Engineer: The target is purine nucleoside phosphorylase from Treponema: MKSGSVLYGQFTENNDSPVWGMTLRNAGSMRFRWNEVNENRQSFLSELCGRDRKIAQVELYHSKEVVFVNEASECDGIKADGILTSNRSIIPVVTVADCMPIYMYDPVSGVAGMLHSGWKGTGIVENALSLAAEKCGSKPENFRIVLGPHIHDCCYNVDEQRASYFADNFTPDCIKIISPGQYALSLAAANIAVLKRCGVPDRNICIRPECTCCNDKFGSFRRETAPFASLPPEEKAGKFTVQAAFIKF

The starting binder is a nanobody: QVQLVESGGGSVQAGGSLRLSCAASGSRFFLALMAWFRQAPGKGREGVAVIVKGTSYADAVKGRFTISQDNAKNTLYLQMNSLKPEDTAMYYCAANDYWYDGTDLFSEDEYAYWGQGTQVTVSS

Computed backbone of the complex, before any changes:
């Protein structure tokens, strides 16, 4: 691994608490598709898991779908936007580029969850909490939540249709008017509204302050593709850096 | 707002011991990275000991100083044994709720929060 290429934090004060992690722009792109080879990602993940751990990964499709796995191979070929596990030998990994990585850990049940949340996936935390309760008897009040680095409302402008959708379905407080027809959207405020409705205490929710668009230590779809705004979406795939977000026991 | 408050400094003769404490308050997040720095008269501030998932020490203090935490009380400690006159310095507690992999954690630049310092004076 390149020095200074991964940001880490910890959920609780206990020594056996997992760490949450996110690769930075200088780690190179972590893009993942089941039908593609990404040698940079493969090299990073091989070092991350070593001999004793396995990578659980899914191809994202901007849904609210979450899977619970006991073994990493249960993710093979799966498209979803979140991975739950209580197996301490598994490193669940999702990819982000401006979308929000949501890190979840319940020290009581031992369940960890690695989620991807863009605008379409806002509310995925409700599905994750329901699945953890179903599979492990986990209770929302015991979860520790980290809303990782993402595009913040300082940079995330949306149109009136998307602003209305968020105000109506989550909270008016996640939307600010910038100018006629342009609105700032806080993905964090929307997801926090859902978390609180689900019973996660405010004191258990940590919001990372880093805006991936403003802070060039991070890869950013919006910032890095801005010079290529005229290109078709598929031609933009090589123009920005995708980050890996993960939880490691 | 995060506050770090050092205590336990004082004067001691060479060969003696002191235990420094750093009380942390006001953080919403676990302060996973903590360290002691020191600044001797006329010198720059230098890292002494670091704790994050494990411990690391500057060469000048290895075997004599021990860093530890009581996470239940949000308190960092530095046990200083076999003190020497060259250990005379203002000692600072430093912390962060995140860290970067593979960087120099003895660098001041890795720490967001700092205490006011506690003076340690070791006489011959």
């Amino acid at each position: 691994m390149k020095s200074g290429s991964v940001l880490y934090g910890q959920f609780t004060e206990n020594n056996d608490s997992p760490v949450w992690g996110m690769t930075l722009r200088n780690a190179g792109s972590m893009r993942f598709r089941w039908n593609e080879v990404n040698e940079n990602r493969q090299s990073f993940l091989s070092e991350l898991c070593g001999r004793d751990r396995k990578i659980a990964q899914v191809e994202l499709y901007h849904s609210k779908e979450v899977v619970f796995v006991n073994e990493a191979s249960e993710c093979d070929g799966i498209k979803a936007d979140g991975i739950l596990t209580s197996n301490r030998s598994i490193i669940p990994v999702v990819t982000v580029a401006d979308c929000m990585p949501i890190y979840m850990y319940d020290p009581v049940s031992g369940v960890a969850g690695m989620l991807h949340s863009g605008w379409k996936g806002t509310g995925i935390v409700e599905n994750a909490l329901s699945l953890a309760a179903e599979k492990c008897g986990s209770k929302p009040e015991n979860f520790r939540i980290v809303l990782g680095p993402h595009i913040h409302d300082c940079c995330y402008n949306v149109d009136e249709q998307r602003a209305s959708y968020f105000a109506d379905n989550f909270t008016p407080d996640c939307i600010k008017i910038i100018s006629p027809g342009q609105y700032a959207l806080s993905l964090a405020a929307a997801n926090i509204a859902v978390l609180k409705r689900c019973g996660v205490p405010d004191r258990n929710i940590c919001i990372r302050p880093e805006c991936t668009c403003c802070n060039d230590k991070f890869g950013s779809f919006r910032r890095e593709t801005a010079p290529f705004a005229s290109l078709p979406p598929e031609e933009k795939a090589g123009k920005f850096t995708v980050q890996a977000a993960f939880i490691k026991f | 707002q995060v506050q770090l408050v050092e205590s336990g400094g004082g004067s001691v003769q060479a060969g003696g011991s002191l235990r420094l404490s750093c009380a942390a308050s006001g953080s919403r997040f676990f302060l996973a990275l903590m360290a002691w720095f020191r600044q001797a008269p006329g010198k720059g501030r230098e890292g002494v000991a670091v704790i994050v998932k494990g411990t690391s020490y500057a060469d000048a203090v290895k075997g004599r100083f021990t860093i530890s935490q009581d996470n239940a009380k949000n308190t960092l400690y530095l046990q200083m044994n076999s003190l020497k006159p060259e250990d005379t310095a203002m000692y600072y507690c430093a912390a962060n709720d995140y860290w970067y992999d593979g960087t120099d954690l003895f660098s001041e630049d890795e720490y967001a929060y700092w205490g006011q310092g506690t003076q340690v004076t070791v006489s011959s």

How does it sit?

Analyst: All structures and binding effects here are model predictions, so experiments might disagree. Numbering runs sequentially along each chain, without an antibody scheme.

The binder's CDR3 lies along the target's N-terminal stretch, pairing backbones through Trp99 with target Tyr8, and through Asp101 with target Gly4 and Val6. CDR1 reaches the target's Gln10 to Glu13 loop and Cys206. Binder Arg28 and Asp97 form salt bridges with target Asp202 and Arg208, respectively.

Engineer: Call the best design so far the template. What would you expect F30D with D97N to do to binding?

Analyst: Weaken it, by prediction. In CDR1, Phe30 rests against target Gln10, Thr12 and Glu13, whereas Asp30 hydrogen bonds to that loop's backbone but brings a negative charge near Glu13. In CDR3, Asn97 reduces the salt bridge with target Arg208 to a hydrogen bond. Binder Arg28 loses its bridge too. Either mutation could be responsible.

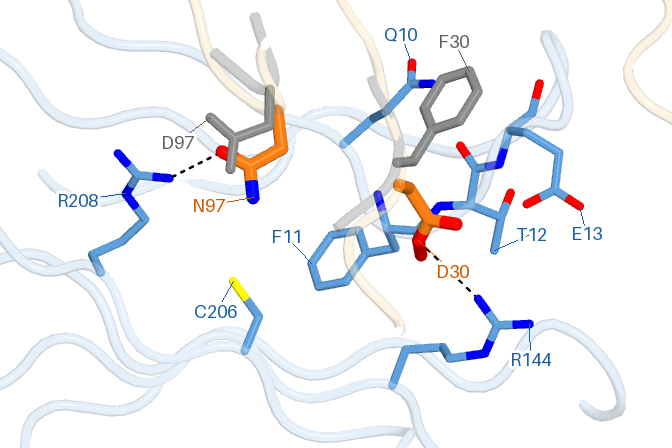
F30D and D97N, with old side chains gray, new ones orange, and target residues including Thr12, Glu13 and Arg208 blue. In every panel, a dashed line is a polar contact in that particular model; only those that persist from model to model count as bonds in the text.

Engineer: Would W99L with D101L leave binding unaffected?

Analyst: No, predicted binding drops sharply, and the mutant cannot be placed reliably. In the template, Trp99 covers target Tyr8, Gly9 and Val19, while Asp101 lies against Val6 and Tyr8. Leucine could make the same backbone bonds in principle, so the side chains probably help hold this stretch in position.

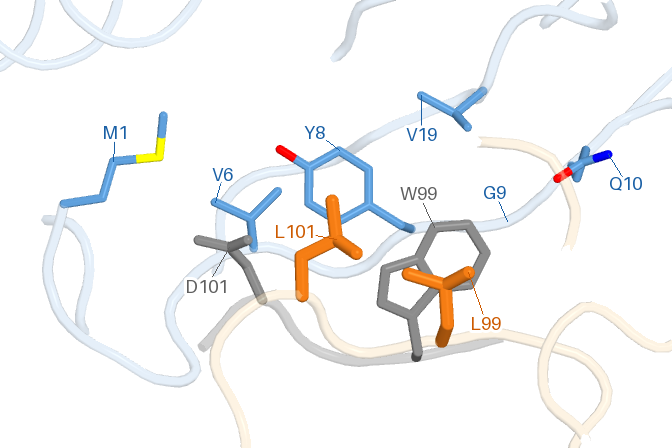
W99L and D101L laid onto the template's pose, near target Val6, Tyr8 and Val19.

Engineer: Sort F30H with W99Y: stronger binder, weaker binder or no change?

Analyst: Weaker, as modelled. His30 keeps the phenylalanine's packing and adds hydrogen bonds to target Gln10 and the Glu13 backbone. Tyr99 still pairs with target Tyr8 but no longer reaches Gly9 or Val19. The smaller ring is a plausible cause, though it is not isolated here.

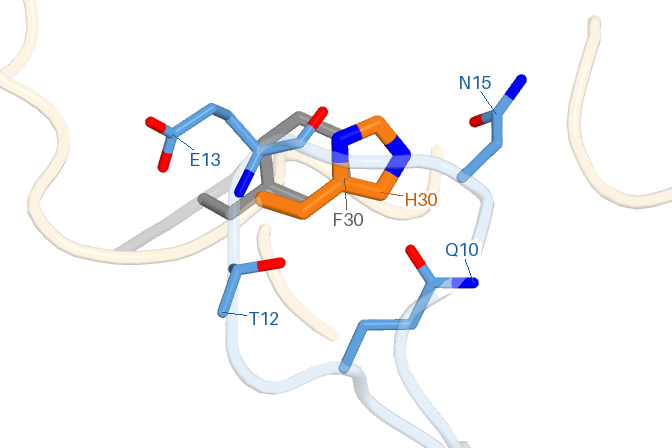
F30H beside target Gln10, Thr12, Glu13 and Asn15.

Engineer: Would swapping the template for the R28V, W99L mutant improve our hit?

Analyst: No, it is a large predicted setback, with no dependable pose. Valine cannot reproduce Arg28's salt bridge to target Asp202, and leucine offers less surface than Trp99. Weakening CDR1 and CDR3 together may leave too little to anchor the binder.

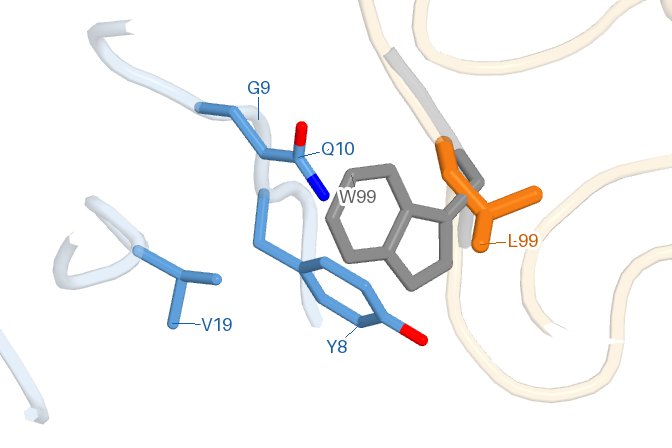
W99L with target Tyr8, Gly9, Gln10 and Val19.

Engineer: Does K53H with G102L make the binder stick better?

Analyst: No, computed binding is worse. In CDR2, His53 still touches target Val19 but lacks the lysine's hydrogen bond to the Asn15 backbone, perhaps for want of reach. In CDR3, Leu102 keeps the backbone bond to target Ser3 and adds packing there, yet the pair is a net loss.

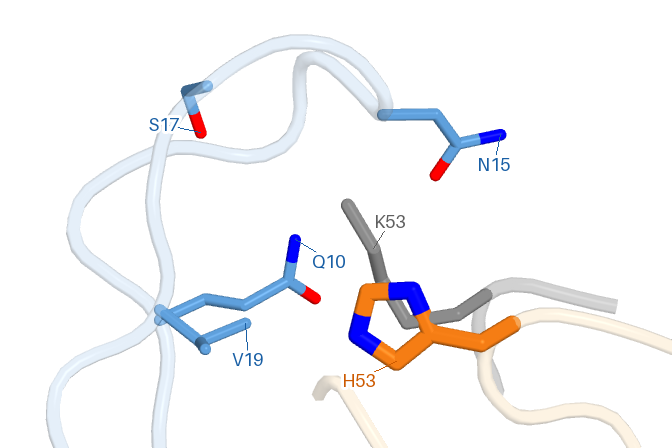
K53H near target Asn15, Ser17 and Val19.

Engineer: What should F30P with Y98F do to binding?

Analyst: It is predicted to strengthen it, and this mutant becomes the template. Pro30 keeps the loop contacts and adds target Phe11, while binder Ala32 and Trp99 both gain contact with target Gln10. In CDR3, Phe98 lies against target Leu7 and Arg208 as tyrosine does, so the hydroxyl looks dispensable. Proline's rigidity may settle CDR1, but the credit belongs to the pair.

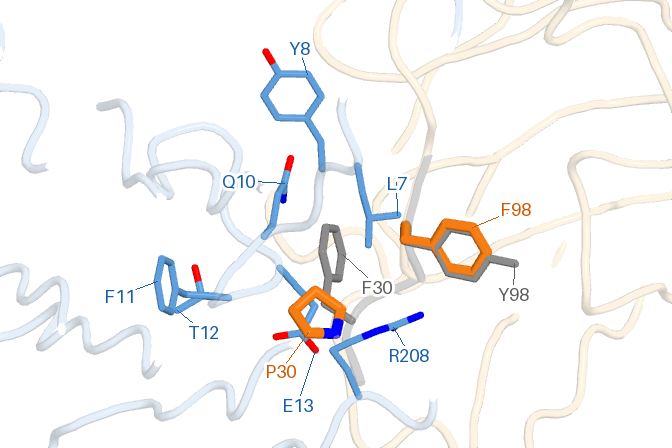
F30P and Y98F with target Leu7, Gln10 to Glu13, and Arg208.

Engineer: Is it true that D101S makes no difference?

Analyst: No, predicted binding rises, so it is carried forward. Ser101 retains the backbone pairing with target Gly4 and Val6 and the packing against Val6 and Tyr8. It adds hydrogen bonds to the backbone of target Ser5 and Val6. A small, neutral hydroxyl seems to suit this exposed backbone better than a carboxylate.

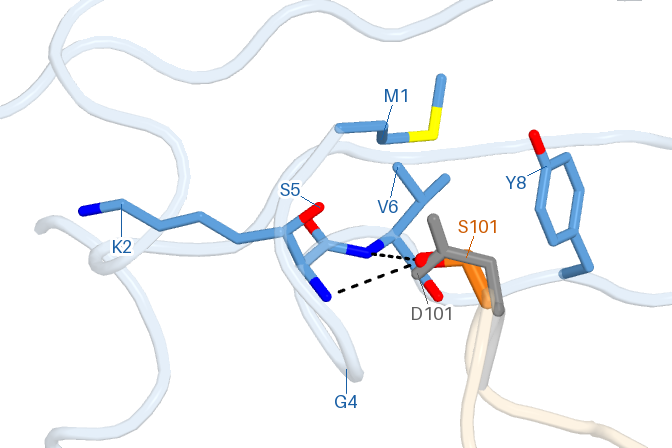
D101S beside target Gly4, Ser5, Val6 and Tyr8.

Engineer: Where does the P30I, D97L, Y100H mutant fall: stronger, weaker or unchanged?

Analyst: Much weaker in the prediction, with no trustworthy placement. It gives up proline's rigidity, the charge that pairs with target Arg208, and the CDR3 tyrosine that covers target Leu7 and Leu24. Histidine is smaller and more polar, likely a poor match for those leucines, but the three effects cannot be separated.

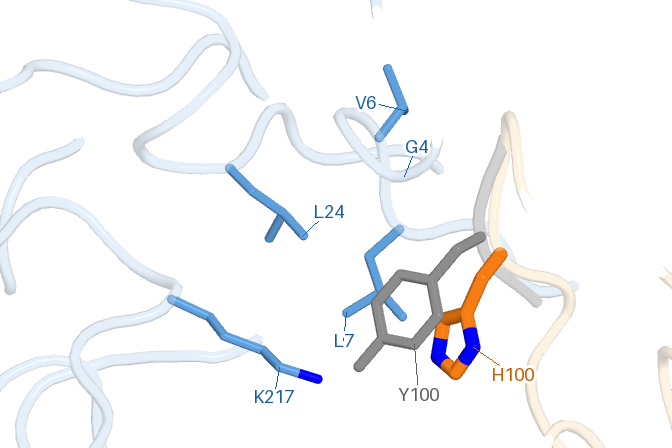
Y100H laid onto the template's pose, near target Leu7, Leu24 and Lys217.

Engineer: Would K53Y with W99V improve on the template?

Analyst: No, a large setback is predicted, and the binder sits differently. Residue 53 leaves target Val19 for His152, Ile207 and Pro209, and residue 99 pairs its backbone with target Ile207 instead of Tyr8. Those new contacts belong to a poorer arrangement. Tryptophan's broad ring may help determine which strand CDR3 joins.

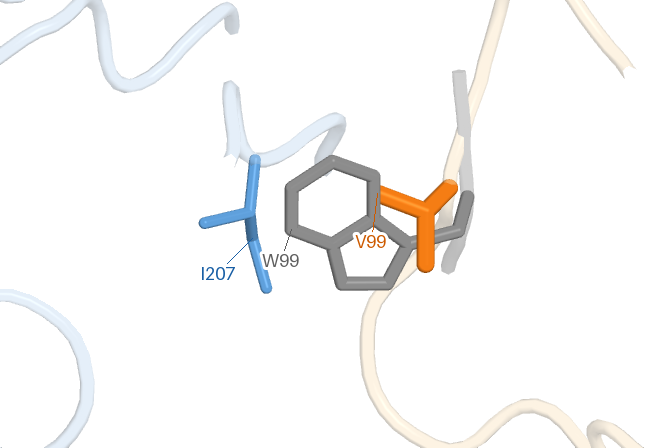
W99V near target Ile207, with the template laid onto the mutant's pose.

Engineer: Does R28H with P30Q tighten binding?

Analyst: No, it is expected to loosen it. Arg28 holds target Asp202 by a salt bridge and a bond to its backbone, while the shorter, mostly neutral histidine finds no lasting partner. Gln30 touches target Phe11, Thr12 and Glu13 just as proline does in this template. The visible loss is at 28, though added flexibility at 30 could contribute.

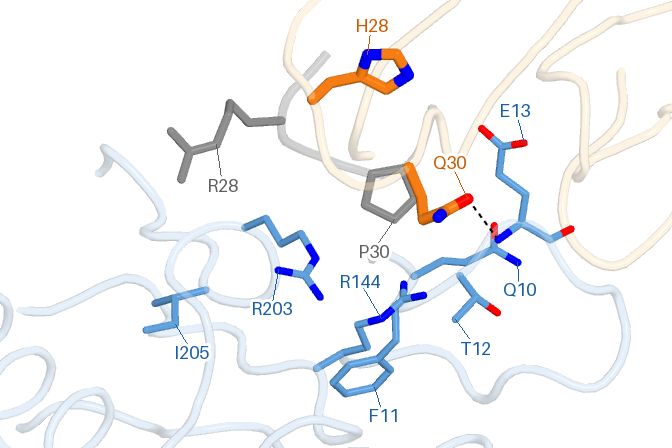
R28H and P30Q with target Gln10 to Glu13, Arg203 and Ile205.

Engineer: What do you expect from Y100T alone?

Analyst: Weaker predicted binding. Thr100 touches target Ser5 and gives up Leu7 and Leu24. Next door, binder Ser101 loses its bonds to target Gly4 and Ser5 and its packing against Val6. The tyrosine apparently both covers a hydrophobic patch and positions its neighbour.

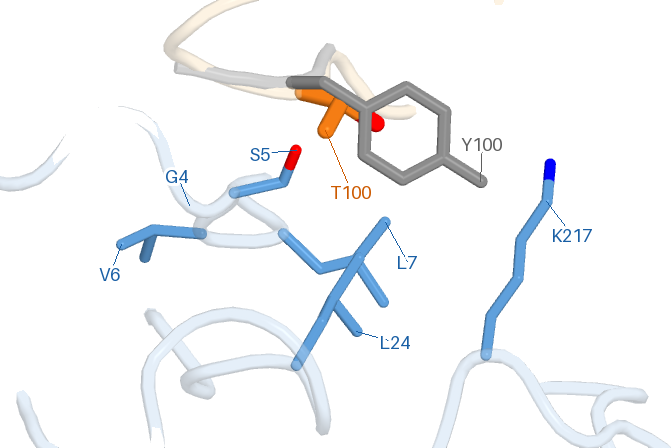
Y100T among target Ser5, Val6, Leu7 and Leu24.

Engineer: Would G102L by itself leave binding as it is?

Analyst: No, modelled binding falls steeply, and no reliable pose remains. Gly102 bonds through its backbone to target Ser3, and may allow a loop shape that leucine strains. Yet Leu102 keeps that bond alongside K53H in the starting design, and the contacts do not explain the harsher result here.

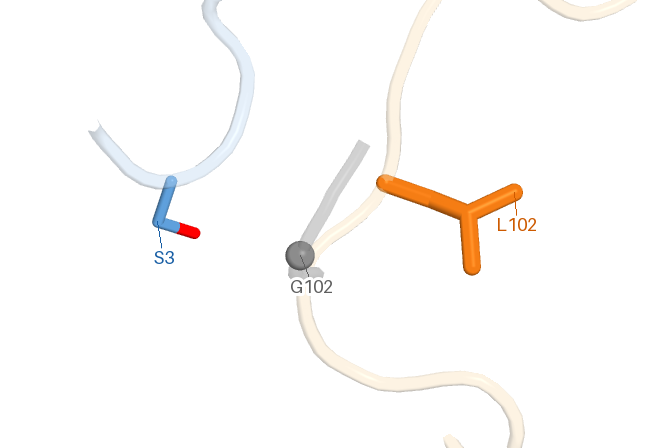
G102L laid onto the template's pose, beside target Ser3.

Engineer: How would you class R28M, F98E and W99V together: stronger, weaker or the same?

Analyst: Far weaker, as computed, with the binder's position uncertain. Methionine removes the charge facing target Asp202, and valine removes the ring spanning target Tyr8 to Gln10 and Val19. Glu98 might seem a partner for target Arg208, but it sacrifices the aromatic surface against that residue and Leu7. Any of these could contribute.

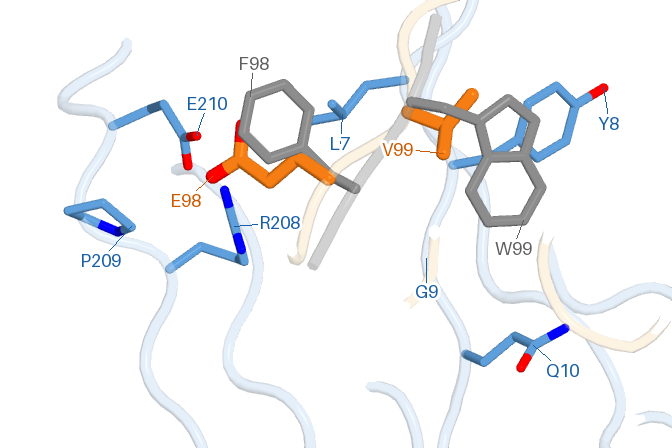
F98E and W99V laid onto the template's pose, near target Leu7, Tyr8 and Arg208.

Engineer: Would moving to F29H, K53R and S56Y improve our hit?

Analyst: Yes, it is a predicted improvement and becomes the template. In CDR1, His29 keeps the contact with target Cys206 and adds packing and a backbone-directed hydrogen bond at Ile207. Lys53 by now touches only target Val19, whereas arginine, with more hydrogen bond donors, also engages Gln10 and the backbone of Asn15 and Ser17. Position 56 in CDR2 makes no persistent contact either way. That points toward 29 and 53, without isolating either.

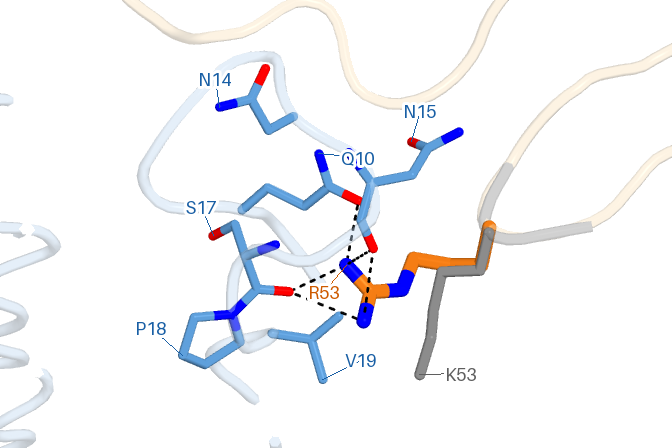
K53R with target Gln10, Asn15, Ser17 and Val19.

Engineer: Do W99T, S101G and G102M help the binder stick?

Analyst: No, predicted binding is far worse, with no convincing pose. All three alter the segment that follows target Ser3 to Tyr8. The tryptophan ring and serine hydroxyl disappear, and the flexible glycine shifts by one position, which together probably undermines the backbone pairing.

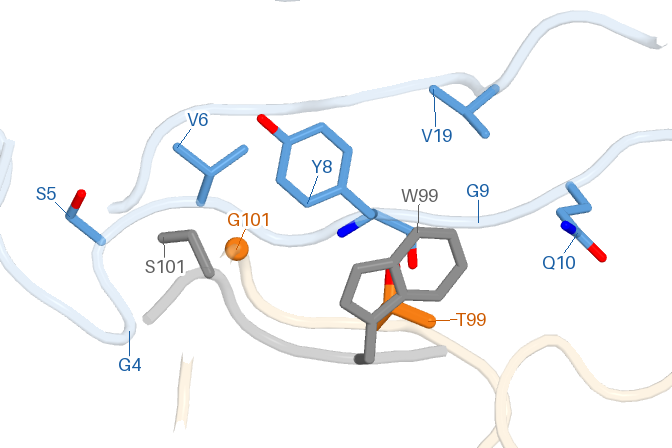
W99T and S101G with target Gly4, Val6, Tyr8 and Val19.

Engineer: What would F98Y, W99Y and S101D do?

Analyst: Weaken binding, according to the prediction. Tyr98 and Asp101 restore starting residues and keep the template's contacts, with Asp101 even adding a bond to target Gly4. Tyr99 holds target Tyr8 but loses Gly9, Gln10 and Val19. Binder Pro30 gains target Gln10, while binder Arg53 loses its bonds to Gln10 and Asn15. Tyrosine again looks too small at 99, though the reversions may also cost something.

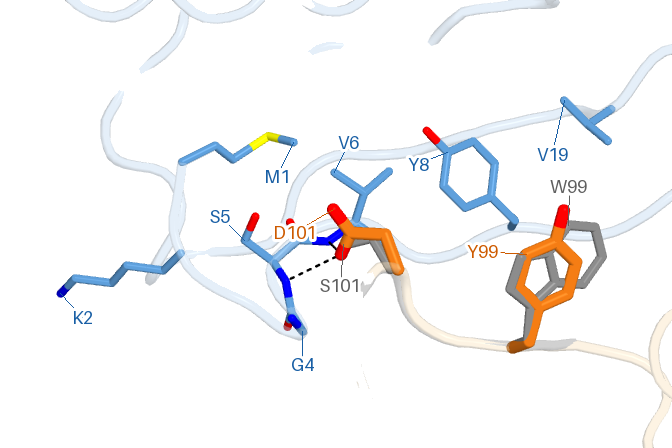
W99Y and S101D near target Gly4, Val6, Tyr8 and Val19.

Engineer: Is binding indifferent to P30R?

Analyst: No, it is predicted to drop. Arg30 gains hydrogen bonds to target Asn15 and the Glu13 backbone, but loses Phe11 and forms no salt bridge with Glu13. Proline's compact, fixed shape seems worth more than extra polar contacts.

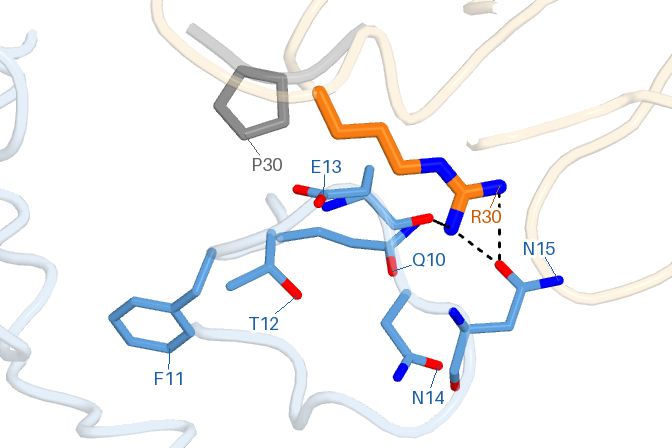
P30R beside target Phe11, Thr12, Glu13 and Asn15.

Engineer: Which design comes out best overall?

Analyst: The one carrying F29H, F30P, K53R, S56Y, Y98F and D101S. It is predicted to bind far better than the start, with a confidently modelled interface.

Its sequence is: QVQLVESGGGSVQAGGSLRLSCAASGSRHPLALMAWFRQAPGKGREGVAVIVRGTYYADAVKGRFTISQDNAKNTLYLQMNSLKPEDTAMYYCAANDFWYSGTDLFSEDEYAYWGQGTQVTVSS

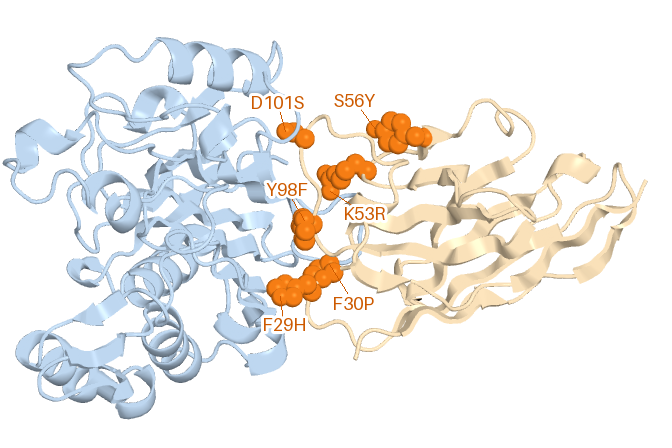
The final complex, with the target pale blue, the binder pale orange and the side chains that differ from the start as orange spheres.

Engineer: What does this target want from a binder?

Analyst: The predictions favor a CDR3 that pairs with the target's N-terminal backbone, supported by aromatic side chains: Phe98 against target Leu7 and Arg208, Trp99 across Tyr8 to Gln10 and Val19, and Tyr100 over Leu7 and Leu24. Small residues should follow, serine at 101 and glycine at 102.

Around that core, they favor binder Arg28 and Asp97 opposite target Asp202 and Arg208, and a compact proline at 30 against the target's Phe11 to Glu13. Binder His29 and Arg53 combine packing with hydrogen bonds to the target's backbone.

They disfavor shrinking the rings at 99 or 100, adding bulk at 102, removing either salt bridge, or putting a charge at 30. Single mutations support the preferences at 30, 100, 101 and 102, while the rest are inferred from combined changes.